Side-chain changes in a minibinder against an AraC effector-binding domain

The starting design was a 94-residue minibinder that sat against an AraC effector-binding domain-containing protein from Paracoccaceae, using its first strand and second helix. Structures and outcomes alike were computed, with each binding call resting on how a predicted interface scored rather than on any measurement.

Target sequence: MGYEISVRELGAVRLAGVLHRGDYRKLGSSFERLRDLLAPGDWAQVRRAAAVGHDNPRHIAEADLRAHACVLVTEAFALRPPFEEIRYPAGRYAVMLLRGPCDQLPETGRRFIEDWLAVSGEAAAGPAPYEVYLNDPRDTPPAELLTEVRLPLV

Starting binder: KELILHLKIGDYPIYVHIILDKDGDKVYVKVTIIVTDPNGKKKTFEMETTDLDGYKAQADAAFQKARAYLLQQLGPEFDTRVDLLVRFLRDFMN

Modelled complex:
């Protein structure tokens, strides 16, 4: 397991997602639902799986947690219910790249958002960070999984 | 486990690379801290060890040398961020 933190300029991102309520560890079921909702023709517009956690598990009761299980999509993606759109602007981001199992994300993400941000002297812009899954867990050993957490900066 | 940091404190880019591989009674640790001054000159603080009982203290010695250099180069308005960096690195070693 390892992680790398830097500040990068990133392009704008368009996400199409489905709402997940409850325990973030159960996001896999929402990704299964997301995959079932995608039509065969939609896949030409889909790039990577992503997620947005809207609530901090340290402050919000588990049953009330909200997230979106998402795919990064092109502008040509045909948005329709139940998909909801989330957009992130081009700009400066603090980026943590995690190599390793996804169960490392809660603790490493907390250290990134809480501890590293203070070290960096950067200020969060306000929107929640989003996660991008750079390889597919269905054909990648857990130790080789790559996850990017992207936090918008002022 | 492995940590890579790219950050800047004041006009000083800082690169940190820590490898900590512990397996039972065996350990391998390598710490590399490179501070680049505004003129592009680099100062490197590093350690490497397989000492199971001493690796944390040796890593901390490298952190403290980097801290001392940064405090000498930067104004006091950066003292808190330098100390937070050292704390972040110490926490990674645990």
């Amino acid at each position: 397991m390892g992680y790398e933190i830097s500040v990068r300029e990133l392009g704008a991102v368009r996400l199409a997602g489905v709402l997940h309520r409850g325990d973030y560890r159960k996001l896999g079921s929402s990704f299964e639902r997301l995959r079932d909702l995608l039509a065969p023709g939609d896949w030409a517009q889909v790039r990577r799986a992503a997620a947005v956690g809207h609530d901090n598990p340290r402050h919000i009761a588990e049953a009330d947690l909200r997230a979106h299980a998402c795919v990064l999509v092109t502008e040509a993606f045909a948005l329709r219910p139940p998909f909801e759109e989330i957009r992130y602007p081009a700009g400066r981001y603090a980026v943590m790249l995690l190599r390793g199992p996804c169960d490392q994300l809660p603790e490493t993400g907390r250290r990134f958002i809480e501890d590293w941000l203070a070290v960096s002297g950067e200020a969060a812009a306000g929107p929640a960070p989003y996660e991008v899954y750079l390889n597919d867990p269905r054909d990648t050993p857990p130790a080789e999984l790559l996850t990017e957490v992207r936090l918008p900066l002022v | 486990k492995e940590l890579i940091l790219h950050l800047k404190i004041g006009d000083y880019p800082i690169y940190v690379h820590i490898i900590l591989d512990k397996d039972g009674d065996k350990v391998y640790v390598k710490v590399t801290i490179i501070v680049t001054d505004p003129n592009g000159k680099k100062k490197t603080f590093e350690m490497e060890t397989t000492d199971l009982d001493g690796y944390k203290a040796q890593a901390d010695a490298a952190f403290q040398k980097a801290r001392a250099y940064l405090l000498q180069q930067l104004g006091p308005e950066f003292d808190t961020r330098v100390d937070l960096l050292v704390r972040f690195l110490r926490d990674f070693m645990n």

The binder's Glu2, Ile4 and His6 paired through backbone hydrogen bonds with the target's N-terminal stretch, from Met1 to Ile5. The binder's second helix lay against the target helix bearing Arg111, Asp115, Trp116, Ala118 and Val119, and its Arg81 hydrogen-bonded to the backbone of target Val119 and Ser120. Each design was built from and compared with the best one so far, called the parent. Substitutions always refer to the binder.

The first design changed Leu85 to Phe, in the second helix, where the leucine rested on target Val119. The predicted outcome was essentially no change in affinity, and the parent stayed. The phenylalanine touched the same valine and nothing more, so its extra bulk apparently found no use.

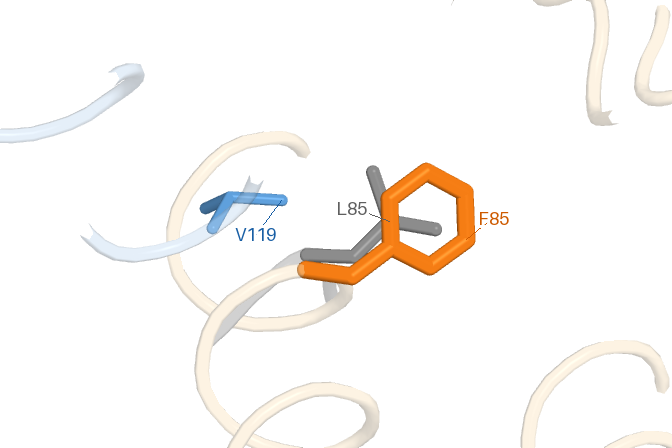
Leu85 to Phe beside target Val119, with the old side chain gray, the new one orange and target residues blue. Dashes in these pictures mark polar contacts in a single prediction; the discussion ignores those that don't recur across predictions.

Next came Leu3 to Phe, in the first strand, where the leucine lay against target Tyr3. In the model this seemed to hurt binding badly, and it was dropped. The ring still met target Tyr3, and binder Phe88 picked up target Phe112, but binder Leu5 lost target Ile5. In this parent the ring may have nudged the strand without earning a new contact of its own.

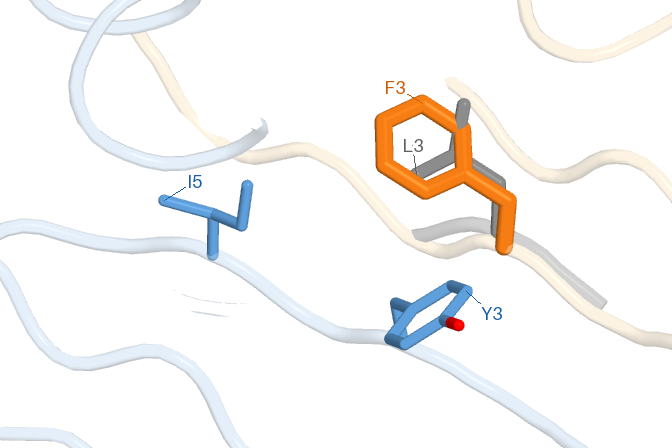
Leu3 to Phe, with target Tyr3 and Ile5.

Phe92 to Leu altered the end of the second helix, whose ring leaned on target Tyr3. With this substitution, the target was expected to be held far more weakly, so the parent was kept. No reliable docking emerged. This parent may have depended on the reach of the ring to cover the target's tyrosine.

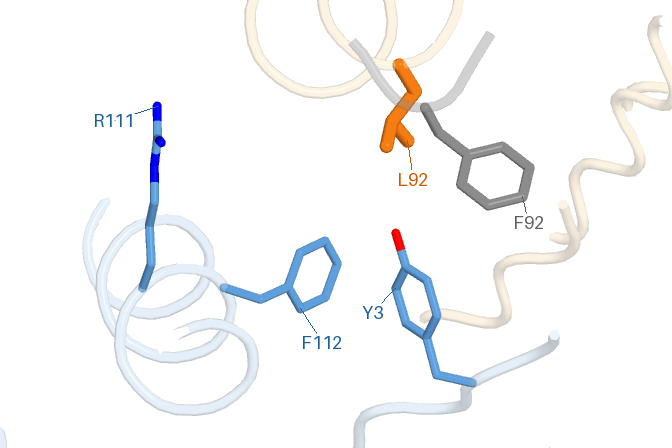
Phe92 to Leu, with target Tyr3, Arg111 and Phe112.

Leu5 to Ile changed a strand residue that nestled against target Ile5. Predicted affinity worsened, and leucine stayed. The isoleucine only grazed target Ile5 and Trp116, while binder Phe88 gained target Val119 and binder Asp91 moved away from target Asp115. Isoleucine branches closer to the backbone, which probably filled this spot less well.

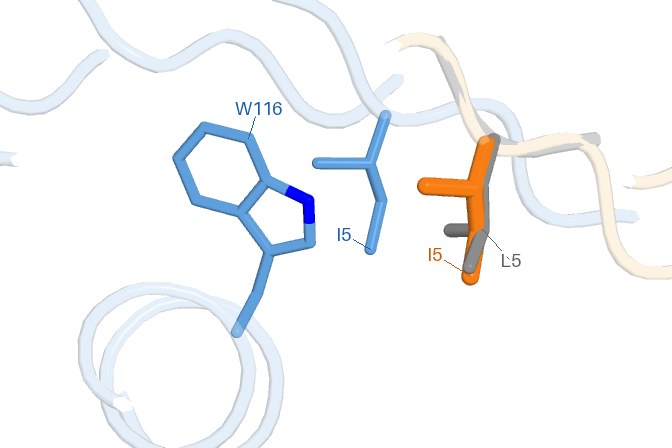
Leu5 to Ile, with target Ile5 and Trp116.

Leu5 to Lys replaced the same leucine, again at its contact with target Ile5. The prediction amounted to a large setback, and the design was set aside. The model could not place the binder with confidence. A charged amine was likely costly in a spot that seemed to want a well-fitted hydrophobic group.

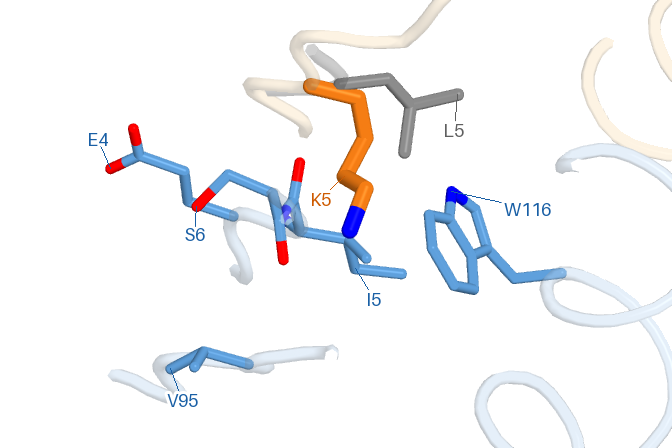
Leu5 to Lys laid onto the parent's pose, with target Glu4, Ile5, Ser6, Val95 and Trp116.

His6 to Ser changed a strand residue that hydrogen-bonded to target Glu4, lay against Glu4 and Ser6, and paired its backbone with Ile5. A large loss of affinity was predicted, and histidine was retained. Serine merely brushed target Ile5 and Ser6. New contacts from binder Leu7 to target Val119 and binder Phe88 to target Phe112 did not compensate. Serine was presumably too short to replace the imidazole's bonding and packing, and the backbone pairing here went too.

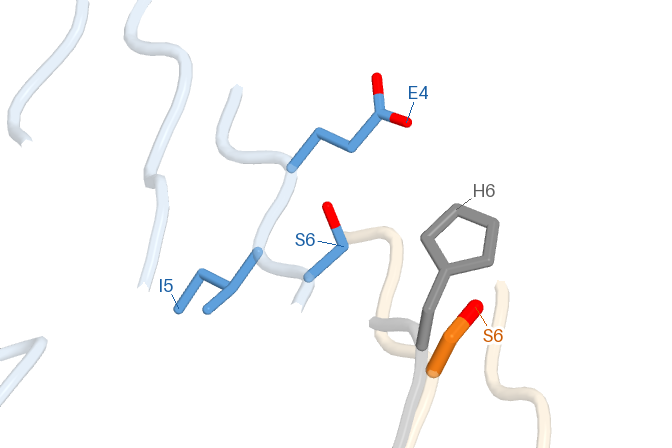
His6 to Ser, with target Glu4, Ile5 and Ser6.

Leu3 to Tyr returned to the strand leucine that touched target Tyr3. It seemed to help modelled binding, and this design became the parent. The new tyrosine covered target Gly2 as well as Tyr3. Binder Asp91 gained a salt bridge to target Arg111, though binder Leu84 lost target Val119. Since phenylalanine had fared poorly in the same background, the hydroxyl probably mattered, perhaps by suiting a partly exposed edge, although no hydrogen bond from it appeared.

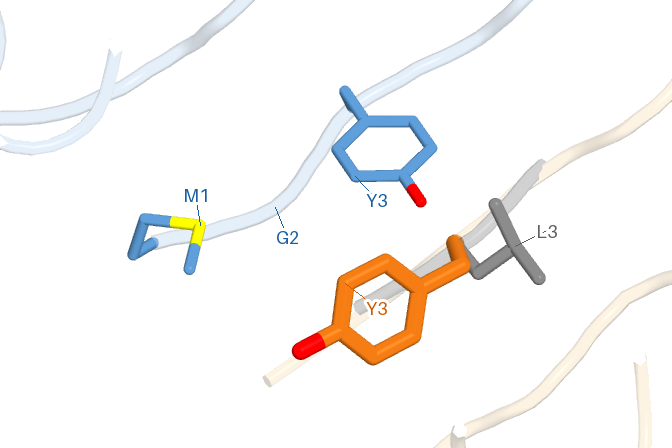
Leu3 to Tyr, with target Met1, Gly2 and Tyr3.

Phe88 to Asp changed a helix residue that pressed on target Arg111, Asp115 and Trp116 and made a backbone hydrogen bond with Arg111. The model expected a far weaker hold on the target, and the parent stood. It found no dependable arrangement for the pair. Aspartate removed a broad nonpolar surface and would have put negative charge near target Asp115, both plausible penalties.

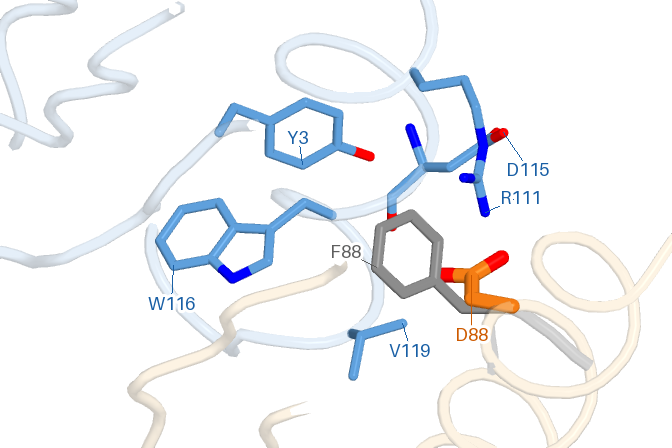
Phe88 to Asp laid onto the parent's pose, with target Tyr3, Arg111, Asp115, Trp116 and Val119.

Lys8 to Gln involved a strand residue that only skimmed target Ser120. Computed affinity worsened sharply, and lysine stayed. Glutamine skimmed the same serine, and the backbone hydrogen bond between binder Phe88 and target Arg111 disappeared. The local contacts did not explain so large an effect.

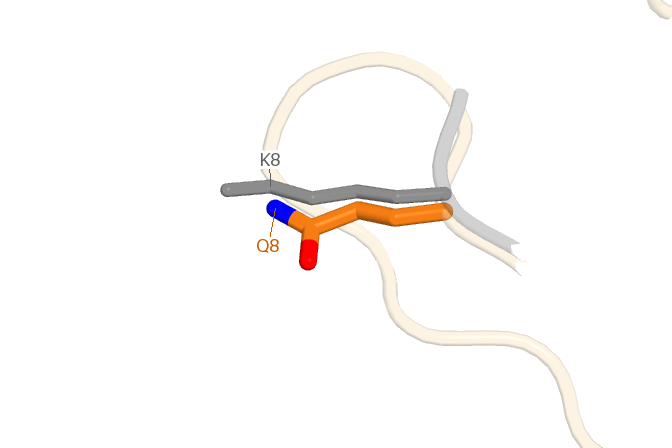
Lys8 to Gln, with no target residue near enough to be drawn.

Asp91 to Tyr replaced a helix residue that formed a salt bridge with target Arg111 while sitting near the like charge of target Asp115. This was a major predicted setback and was not kept. The tyrosine made no consistent target contact. Binder Leu5, Phe88 and Phe92 all gained target Phe112, while binder Tyr3, Leu5 and Arg81 lost target Gly2, Ile5 and Gly121, respectively. The salt bridge may have helped position the binder, outweighing any repulsion.

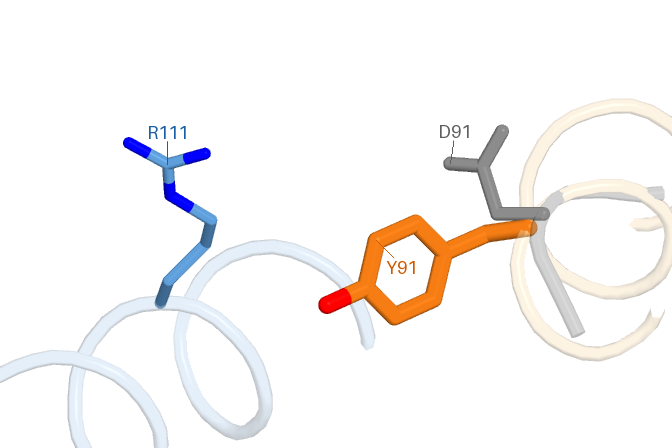
Asp91 to Tyr, with target Arg111.

Leu7 to His changed a strand residue that, in this parent, rested on target Val119. The predicted result was a steep loss of affinity, leaving the parent in place. No trustworthy complex was obtained. A polar imidazole was probably a poor partner for the valine's methyl groups.

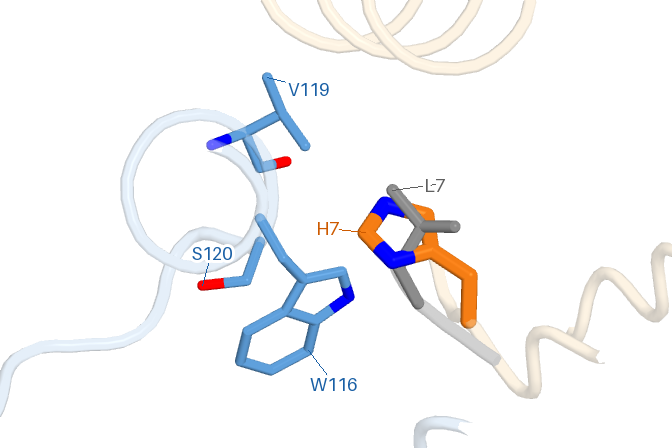
Leu7 to His, with target Trp116, Val119 and Ser120.

Lys8 to Tyr revisited the lysine at the fringe of target Ser120. It appeared to hurt predicted binding severely and was discarded. The binder's placement became uncertain, which the lysine's faint contact again could not account for.

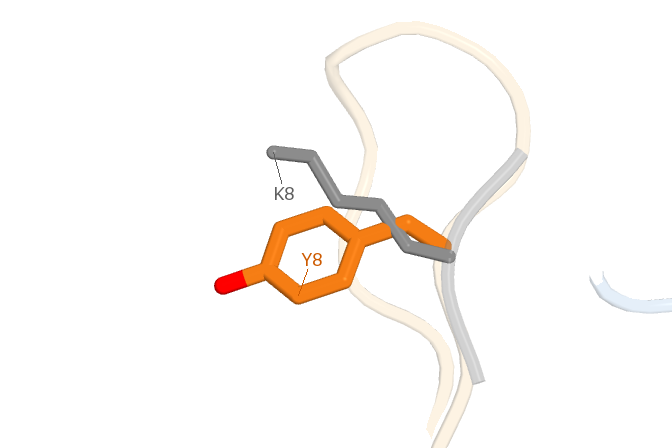
Lys8 to Tyr, with no target residue within drawing range.

Lys1 to Ser changed the binder's first residue, which made only glancing contact with target Met1. With serine, the target was expected to be held more tightly, and this became the parent. Ser1 hydrogen-bonded to the backbone of target Met1. A short polar residue likely secured the end of the paired strands better than a long, flexible lysine.

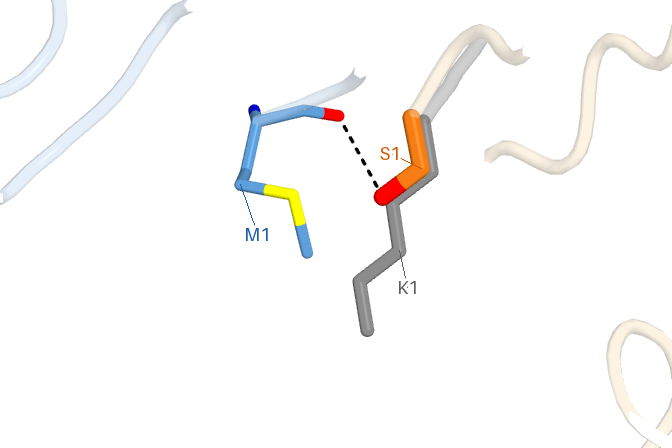
Lys1 to Ser, with target Met1.

The next design combined Tyr3 to Leu, Asp25 to Asn and Phe88 to Met. The binder's Tyr3 now covered target Met1, Gly2 and Tyr3, its loop residue Asp25 had no regular target contact, and its Phe88 engaged target Arg111, Asp115 and Trp116. Predicted affinity worsened greatly, and none was kept. Leu3 touched target Phe112 instead, Asn25 stayed clear, and Met88 met target Phe112, Asp115 and Trp116 but lost Arg111. Binder Ser1 lost its hydrogen bond, and binder Phe92 left target Tyr3. Removing two rings may have unsettled the interface, but the blame could not be divided.

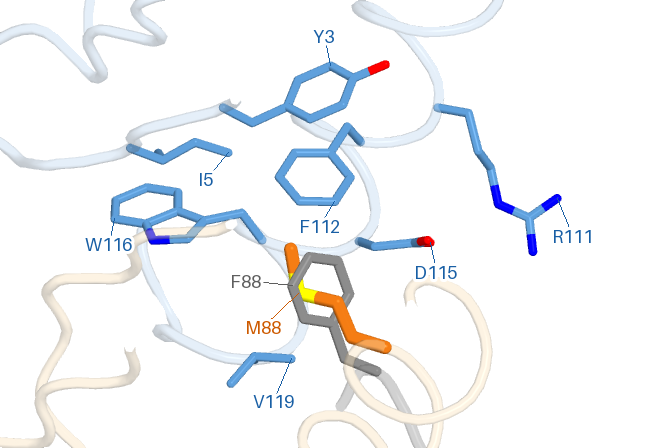
Phe88 to Met, with target Tyr3, Ile5, Arg111, Phe112, Asp115, Trp116 and Val119.

Another combined Leu7 to Phe, Gln58 to Glu and Thr80 to Glu. Leu7 rested on target Val119, while Gln58 in the first helix and Thr80 in the second had no lasting target contact. Together they gave a predicted improvement, and all three passed into the new parent. Phe7 reached target Trp116 as well as Val119, and both glutamates stayed off the target. Binder Leu5 gained target Tyr3, and binder His6 gained a backbone hydrogen bond with target Trp116 while losing its packing on Glu4. Broader hydrophobic coverage was a plausible reason, but no design separated the three substitutions.

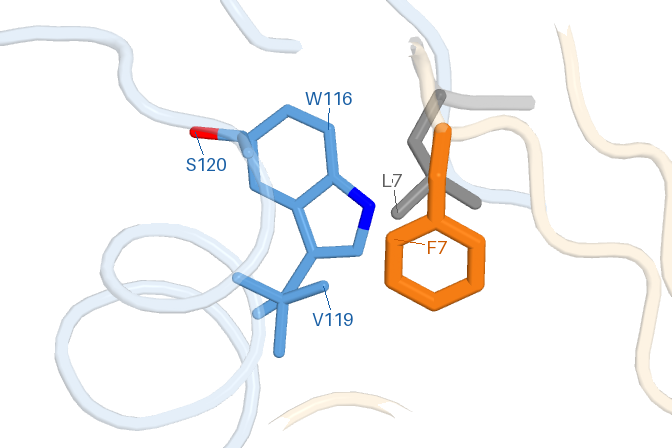
Leu7 to Phe, with target Trp116, Val119 and Ser120.

Tyr3 to Lys, Ile4 to Leu and Phe92 to Met then came together. Binder Tyr3 covered the target's first three residues, Ile4 paired with target Tyr3 and Ile5 and lay on Glu4, and Phe92 touched target Tyr3 and Arg111. The prediction was a large loss of affinity, so the parent remained. Lys3 kept only target Tyr3, Leu4 reproduced the isoleucine's contacts, and Met92 hardly reached target Tyr3. The hydrogen bonds from binder Ser1 to target Met1 and binder His6 to target Trp116 vanished, as did binder Leu5's contact with target Tyr3. Thinner packing around that tyrosine may have been responsible, though no single cause was isolated.

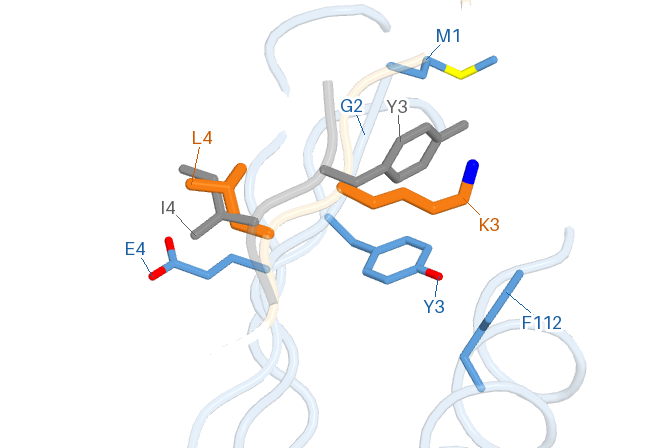
Ile4 to Leu and Tyr3 to Lys, with target Met1, Gly2, Tyr3, Glu4 and Phe112.

Tyr3 to Leu was then made alone, replacing the ring over target Met1, Gly2 and Tyr3. It seemed very harmful to modelled binding, and tyrosine stayed. Leucine retained only target Tyr3. Binder Leu5 traded target Tyr3 for Trp116, and the same Ser1 and His6 hydrogen bonds were lost. The tyrosine thus appeared to support its neighbours along the strand as well as making its own contacts.

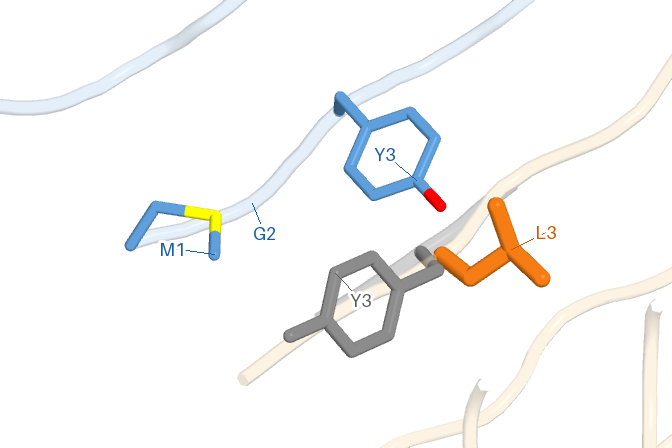
Tyr3 to Leu, with target Met1, Gly2 and Tyr3.

Tyr3 to Phe, Lys8 to Leu and Phe92 to Leu were combined next. The old residues had, respectively, covered target Met1 through Tyr3, skimmed target Ser120, and touched target Tyr3 and Arg111. The target was expected to be held about equally tightly, and the parent was kept. Phe3 touched only target Tyr3, while Leu8 and Leu92 just grazed their old partners. Binder His6 lost its hydrogen bond to target Glu4, and binder Asp91 lost its salt bridge. The contacts did not explain the tie, especially as Phe3 and Leu92 had each fared badly in the starting design. Their cost evidently depended on the surrounding sequence, whether Leu8 or the substitutions already adopted.

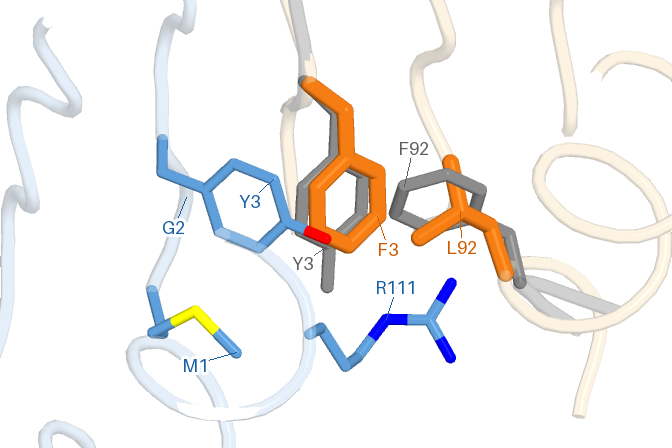
Tyr3 to Phe and Phe92 to Leu, with target Met1, Gly2, Tyr3 and Arg111.

The best design overall carried Lys1 to Ser, Leu3 to Tyr, Leu7 to Phe, Gln58 to Glu and Thr80 to Glu. Its interface was modelled with confidence, and its predicted binding was far better than that of the start.

Final binder: SEYILHFKIGDYPIYVHIILDKDGDKVYVKVTIIVTDPNGKKKTFEMETTDLDGYKAEADAAFQKARAYLLQQLGPEFDERVDLLVRFLRDFMN

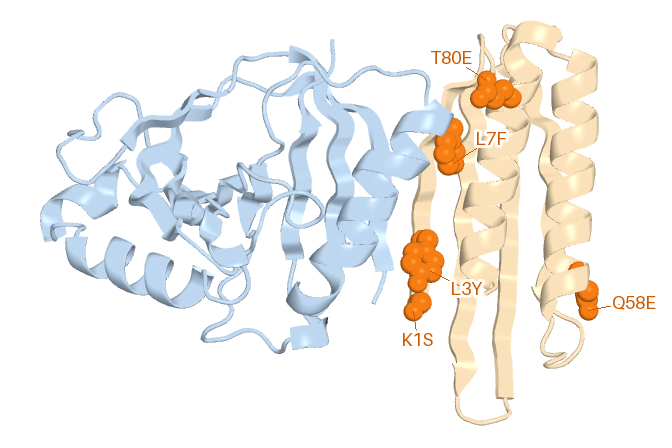
The whole final complex, with the target pale blue, the binder pale orange and side chains that differ from the start as orange spheres.

For this target, the predictions favored a binder strand paired with the target's N-terminus through positions 2, 4 and 6. Along it they preferred serine at 1, tyrosine at 3 over target Met1 to Tyr3, leucine at 5 against target Ile5, and histidine at 6 beside target Glu4. Position 7 suited a hydrophobic residue facing target Trp116 and Val119, with phenylalanine supported only in combination.

On the binder's helix, the favored arrangement kept Phe88 across target Arg111, Asp115 and Trp116, Asp91 paired with target Arg111, and Phe92 on target Tyr3. Binder Arg81 and Leu84 held contacts but were never varied, and position 85 accepted leucine or phenylalanine. The predictions argued against lysine or isoleucine at 5, serine at 6, histidine at 7, aspartate at 88, tyrosine at 91, and glutamine or tyrosine at 8. Phenylalanine at 3 and leucine at 92 were tolerated in only one combination, so Tyr3 and Phe92 remained the safer predicted choices for the binder.